A tyrosine sat at the tip of a helix, between a proline and a glycine, where the framework of a nanobody met it. It belonged to our target, a DUF3263 domain-containing protein from Rhodococcus.

The target sequence: MHSISPPDRALVAFAIEWAPYGGADAEDLFIRFGVQRNRFLHLLQAAMTPRPSDLGHLRNLKTTLCNDLLRAWNDTHHSEK

The starting nanobody: EVQLQESGGGLVQAGGSLRLSCAASGSIANYRIPGWYRQAPGKQREVVAVILRNGDTFYVDSVKGRFTISRDNAKNTVYLQMNSLKPEDTAVYYCNVAKFGAGRYEEWGKGTLVTVSS

Computed backbone of the complex, before any changes:
């Protein structure tokens, strides 16, 4: 876990908290991180890129969680119906 | 659509343990990010832990080493074992999952209250 820095862990936690909603609104993103959605997702991908030294479990966590988060945040169904 | 029901909360002294359960009305094997969240009075809801389809887990720093998320796919249940509880862990605890399609967003349930006394 020390191979994910504290700022990156906060970014990942925020992404998880908003995943059930299909991601945070632009206003919440800007207030929390000072960025727009596309930049946030690029930062998330960078934070979850496995390092060459990451062990198999950590590599799998970074890859699988990142893919699931990106899918959840690219899904806009939270506003339909 | 799968419904989720939290249970296992209660009043416990600091240093104690509780085990929360999240029972699903259907299969949870294919859900992306089953997880536990909590909301303390006057605070925003925050993630506590998630467990991925492949069994890998993520914990926020404040609970790592003390809390353990697990699941039993045969029982369609997600658990949160909470050890070494602190007054700061006092909150209503909720489970939730991310899923595909029209039901992606699920309304949060009532949760289960955990109160840790000093």
């Amino acid at each position: 876990m020390h191979s994910i820095s504290p700022p990156d862990r906060a970014l990942v936690a925020f992404a998880i908290e908003w995943a059930p909603y299909g991601g945070a609104d632009a206003e919440d993103l800007f207030i929390r991180f000072g960025v727009q959605r596309n930049r946030f997702l690029h930062l998330l991908q960078a934070a979850m890129t496995p390092r060459p030294s990451d062990l198999g479990h950590l590599r799998n966590l970074k890859t699988t969680l990142c893919n699931d988060l990106l899918r959840a945040w690219n899904d806009t169904h939270h506003s339909e119906k | 659509e799968v419904q989720l029901q939290e249970s296992g909360g209660g009043l416990v002294q600091a240093g104690g343990s509780l085990r929360l359960s999240c029972a699903a009305s259907g299969s949870i094997a294919n859900y992306r990010i089953p997880g536990w969240y909590r909301q303390a009075p006057g605070k925003q809801r925050e993630v506590v832990a998630v467990i991925l389809r492949n069994g890998d887990t993520f914990y926020v720093d404040s609970v790592k080493g003390r809390f353990t998320i697990s699941r039993d796919n045969a029982k369609n249940t997600v658990y949160l074992q909470m050890n070494s509880l602190k007054p700061e862990d006092t909150a209503v605890y909720y489970c939730n999952v991310a899923k595909f399609g029209a039901g992606r967003y699920e309304e949060w349930g009532k949760g289960t209250l955990v109160t840790v006394s000093s």

Every structure and binding outcome here was predicted by a model, and none was measured. Numbering is sequential along each chain and follows no antibody scheme.

That tyrosine, target Y21, hydrogen-bonded to binder R45 and W108. The binder's CDR1 and CDR2 covered a hydrophobic helical surface formed by target V12, I16, L61, L65 and L69. A script made each variant from the best design so far, which we'll call the template.

## Variant 1

Under G101→R + R104→V, predicted affinity did not appreciably move, so the template stayed. In CDR3, valine gave up R104's contact with target D75, while position 101 only grazed that aspartate, as before.

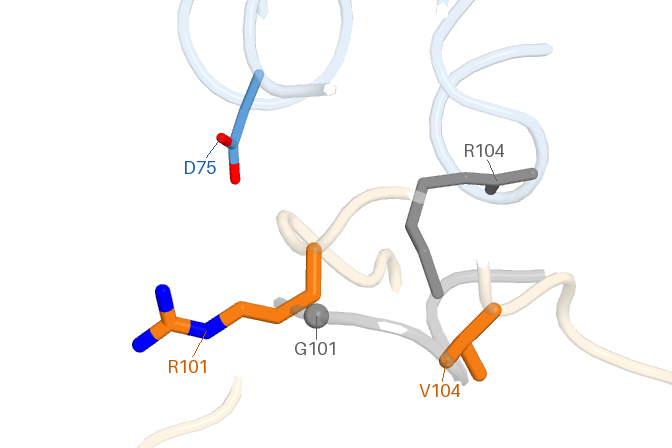
G101→R + R104→V near target D75, with the old binder overlaid on the new pose, old side chains gray, new ones orange and target residues blue. Each close-up shows one of several predicted models, with close polar atoms joined by dashes; a bond that most other predictions lack is treated as absent in the text.

## Variant 2

From what the model said, I33→L + E106→S likely enhanced binding, and both edits entered the template. In CDR1, leucine kept isoleucine's contacts with target L65, D68 and L69. In CDR3, serine brushed target P20, where glutamate had made no lasting contact, and binder K99 gained a salt bridge to target D75. Either edit could have been responsible.

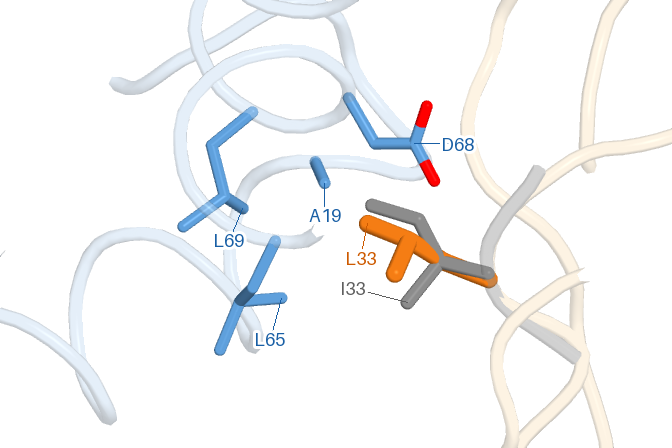
I33→L beside target A19, L65, D68 and L69.

## Variant 3

K99→I + S106→F appeared detrimental to predicted binding and was dropped. Lysine had lain along target P20 to G22, with a backbone hydrogen bond to A19 and a salt bridge to D75. Uncharged isoleucine merely skimmed target H78, and phenylalanine found no stable partner.

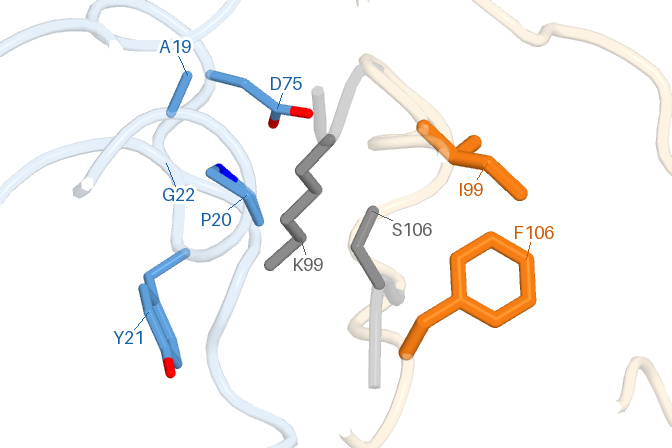
K99→I + S106→F with target A19 to G22 and D75.

## Variant 4

The L33→Y + L52→R variant, set against the template, was a far weaker binder in the prediction and was discarded. Both leucines, in CDR1 and CDR2, had rested against target L65. A bulky ring and a charge may have suited that hydrophobic surface poorly, but the model could not place this variant reliably.

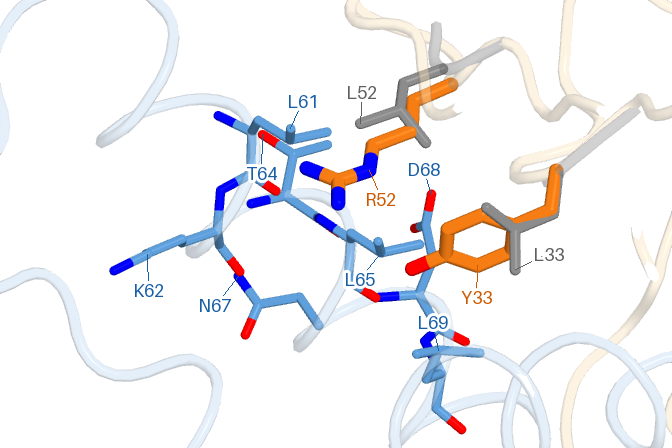
L33→Y + L52→R, overlaid on the earlier design's pose, near target L61, T64, L65, D68 and L69.

## Variant 5

The computed binding verdict on L52→I: worsened, so leucine stayed. Both isomers touched target L61, T64 and L65, leaving no obvious local explanation. Farther away, binder R32 lost contact with target R71, and binder K99 lost its salt bridge to D75.

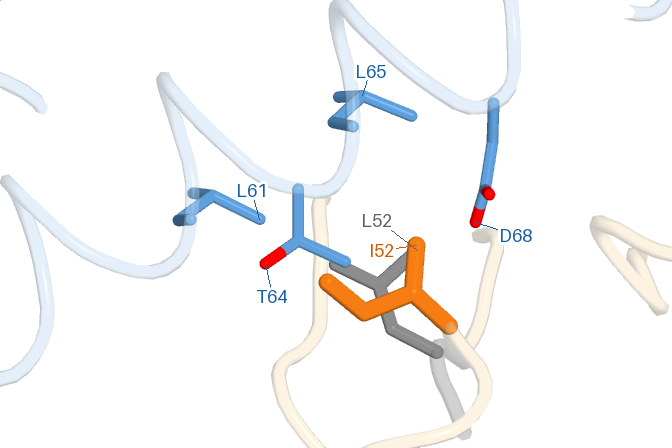
L52→I against target L61, T64, L65 and D68.

## Variant 6

Under D56→Y + A98→R, modelled affinity moved downward, and neither edit was kept. In CDR2, tyrosine leaned on target H57, N60 and L61, which aspartate had only grazed. In CDR3, arginine replaced alanine's packing against target A19 with a hydrogen bond to its backbone, touched P20 and paired with D75. But binder L33 lost target L65 and L69, so the gains may have cost hydrophobic packing.

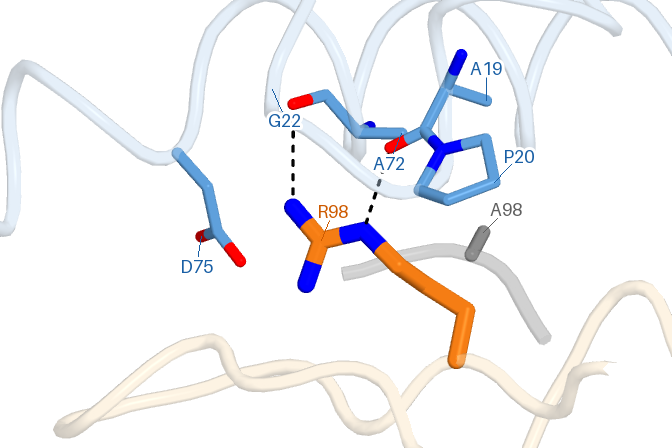
A98→R among target A19, P20, G22, A72 and D75.

## Variant 7

According to the model, L52→M + T57→N likely diminished binding greatly, and the template stood. Methionine kept leucine's partners, and position 57, also in CDR2, still hardly reached target L61. Binder Y37 and V50, however, both lost target I16, suggesting a disturbed fit beyond the edited sites.

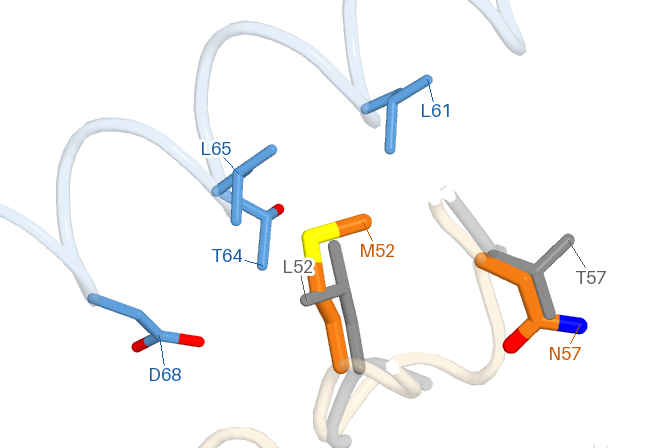
L52→M + T57→N near target L61, T64, L65 and D68.

## Variant 8

L52→V + K99→R appeared inconsequential for predicted binding and was not adopted. Valine held the same target residues as leucine, while arginine traded all of lysine's contacts for target T76. Either those lysine contacts were dispensable here, or other changes offset their loss.

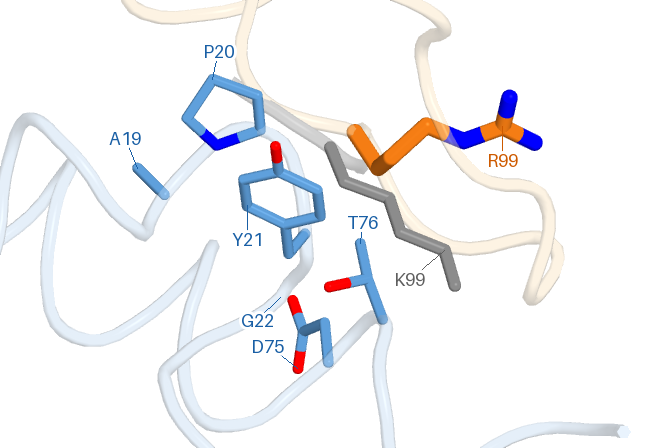
K99→R with target A19 to G22, D75 and T76.

## Variant 9

The F58→W variant, set against the template, was predicted to be a stronger binder and replaced it. In CDR2, phenylalanine had covered target V12, I16 and L65. Tryptophan kept those and added A13. This edit came alone, so it earned the credit, probably because its larger ring covered more of the nonpolar surface.

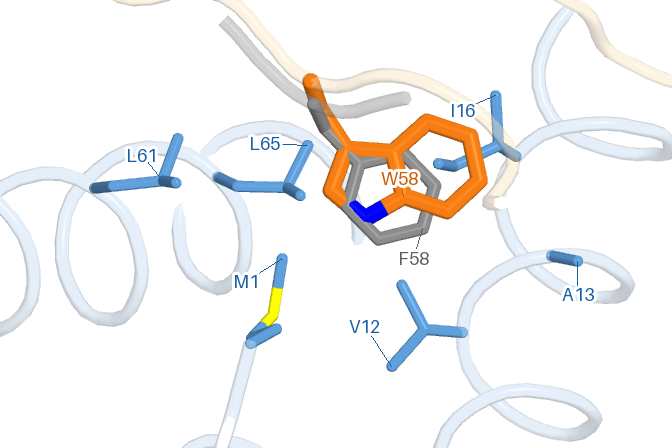
F58→W amid target V12, A13, I16, L61 and L65.

## Variant 10

The predicted binding verdict on W58→T: sharply worsened, so tryptophan remained. Small, polar threonine lost target V12, A13, I16 and L65 and reached only L61. New hydrogen bonds from binder Y59 and K64 to the target's N-terminus apparently could not make up for the missing ring.

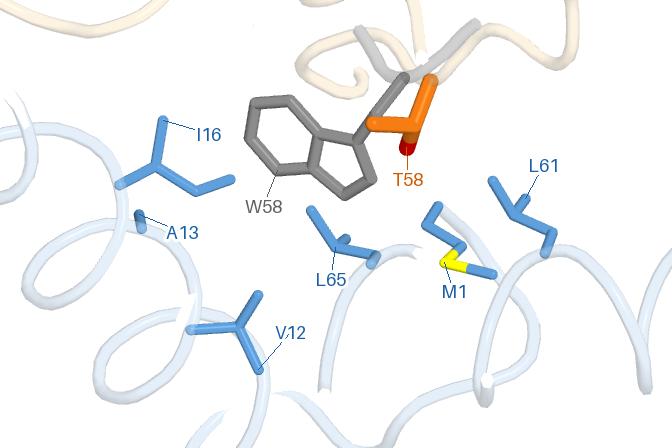
W58→T amid target V12, A13, I16, L61 and L65.

## Variant 11

Under D56→T + K99→M, computed affinity fell, and the pair was set aside. Threonine settled against target L61, which aspartate had only brushed. Methionine lost lysine's backbone hydrogen bond to target A19 and its packing against Y21 and G22, while binder L33 let go of target L69. We could not assign the cost to either edit.

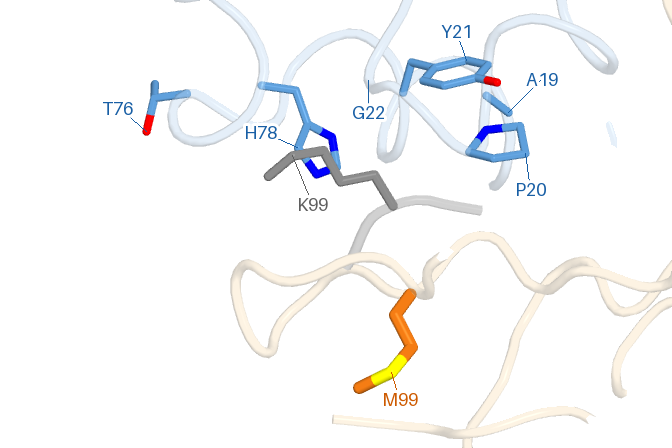
K99→M with target A19 to G22, T76 and H78.

## Variant 12

From what the model said, L52→V + A98→I likely enhanced binding, and this became the template. Valine again kept target L61, T64 and L65. Isoleucine extended alanine's contact with target A19 to P20, and binder R104 gained a hydrogen bond to that proline's backbone. More nonpolar bulk beside the proline plausibly helped, though A98→I was never tested alone.

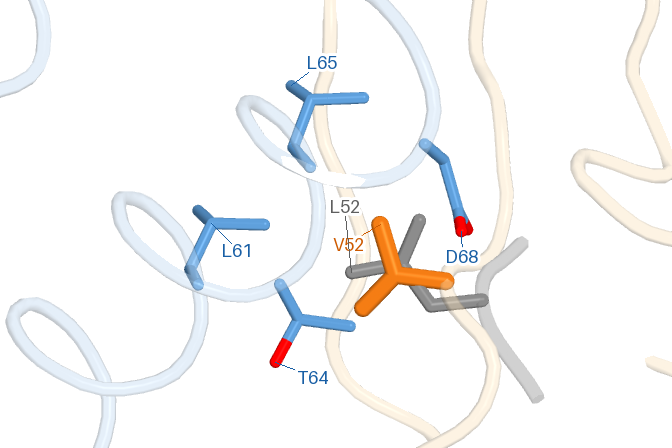
L52→V against target L61, T64, L65 and D68.

## Variant 13

A29→S appeared to make no difference to modelled binding and was left out. Neither side chain at this CDR1 position made lasting contact with the target.

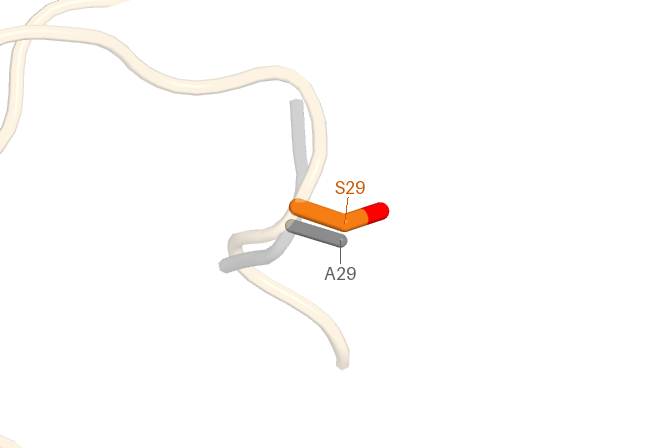
A29→S, with no target residue near enough to draw.

## Variant 14

The L33→I + N54→E variant was predicted to bind about as well as the template, which stayed. By now leucine touched only target D68, and isoleucine regained L65 and L69. In CDR2, asparagine had skimmed target N60 and T64, and glutamate skimmed just N60. Extra contacts, then, did not guarantee a better prediction.

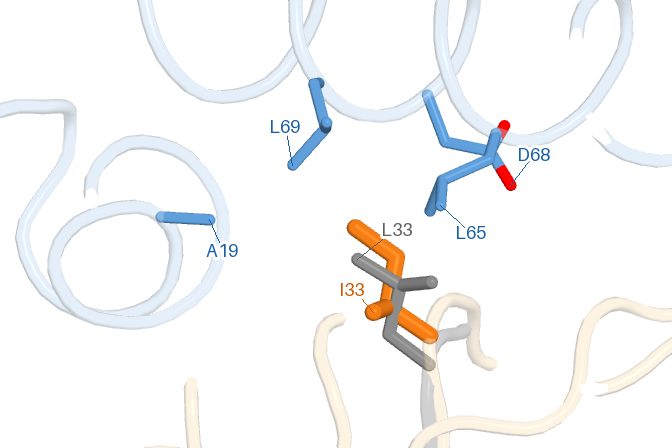
L33→I beside target A19, L65, D68 and L69.

## Variant 15

The modelled binding verdict on V52→F + R104→Y: much worse, and both edits were rejected. Phenylalanine kept target L61 and L65 but lost T64. Tyrosine gave up arginine's contacts with target Y21 and G22 while reaching A19, D75, H77 and H78. The ring at 52 may have been too bulky, but the pairing left that unproven.

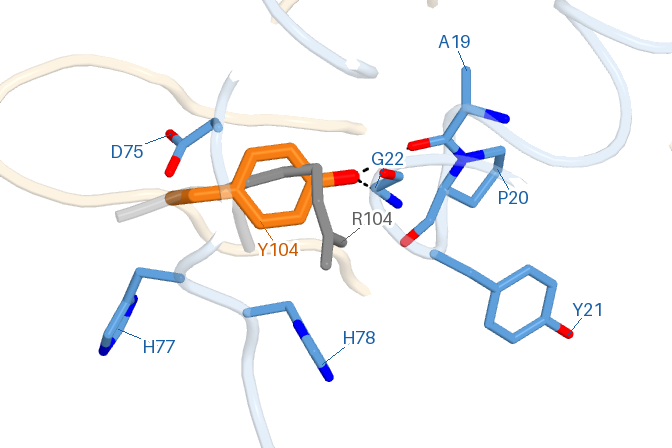
R104→Y with target A19 to G22, D75, H77 and H78.

## Variant 16

Under N30→G + R104→L, expected affinity held level, leaving the template unchanged. Position 30 in CDR1 stayed clear of the interface. Leucine lost arginine's hydrogen bonds to target P20 and Y21, but its backbone bonded to D75, H77 and S79, perhaps an even exchange.

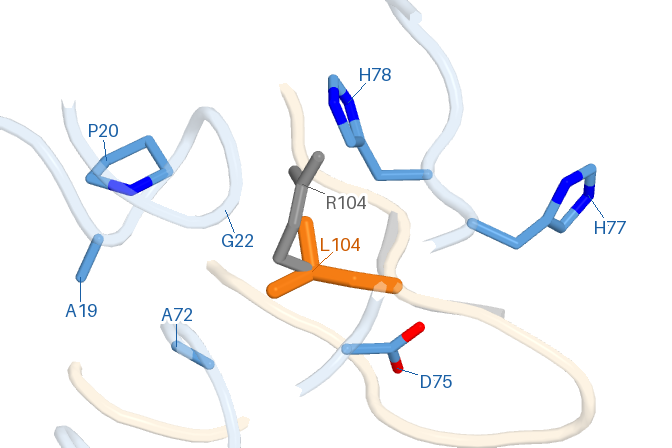
R104→L near target P20, A72, D75, H77 and H78.

## The final design

The best design was variant 12, carrying I33→L + L52→V + F58→W + A98→I + E106→S. It was predicted to bind far better than the starting nanobody, and its interface was modelled with confidence.

Its sequence: EVQLQESGGGLVQAGGSLRLSCAASGSIANYRLPGWYRQAPGKQREVVAVIVRNGDTWYVDSVKGRFTISRDNAKNTVYLQMNSLKPEDTAVYYCNVIKFGAGRYSEWGKGTLVTVSS

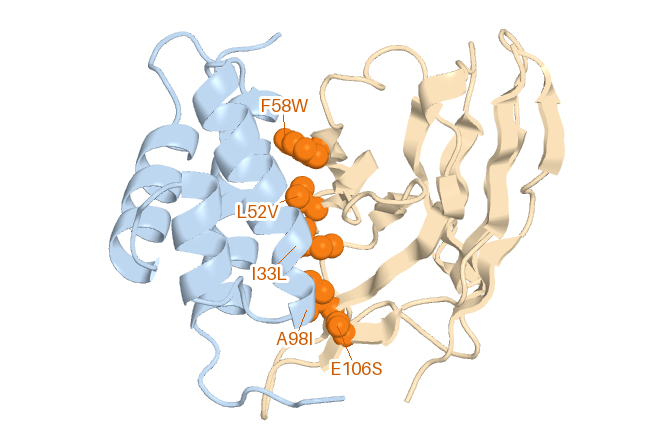
The whole final complex, with the target pale blue, the binder pale orange and side chains that differ from the start as orange spheres.

So what did this target want? Most clearly, the predictions favored a large aromatic at binder position 58, over target V12, A13, I16 and L65. At binder 52 they favored leucine or valine, and even isoleucine fared worse. Position 33 accepted leucine or isoleucine. Isoleucine at 98 and serine at 106 suited the surface around target P20, though each arrived with another edit.

Unedited binder residues carried much of the rest: Y37, V47 and V50 against target I16, R45 and W108 at target Y21, and R32 and D61 in salt bridges with target D68 and R9, respectively.

The predictions argued against a small polar residue at binder 58 and, less certainly because those edits came in pairs, against long, charged or aromatic side chains at 52, tyrosine at 33 and nonpolar replacements for K99. Overall, they favored a close fit to the hydrophobic helical surface over simply collecting contacts around its edge.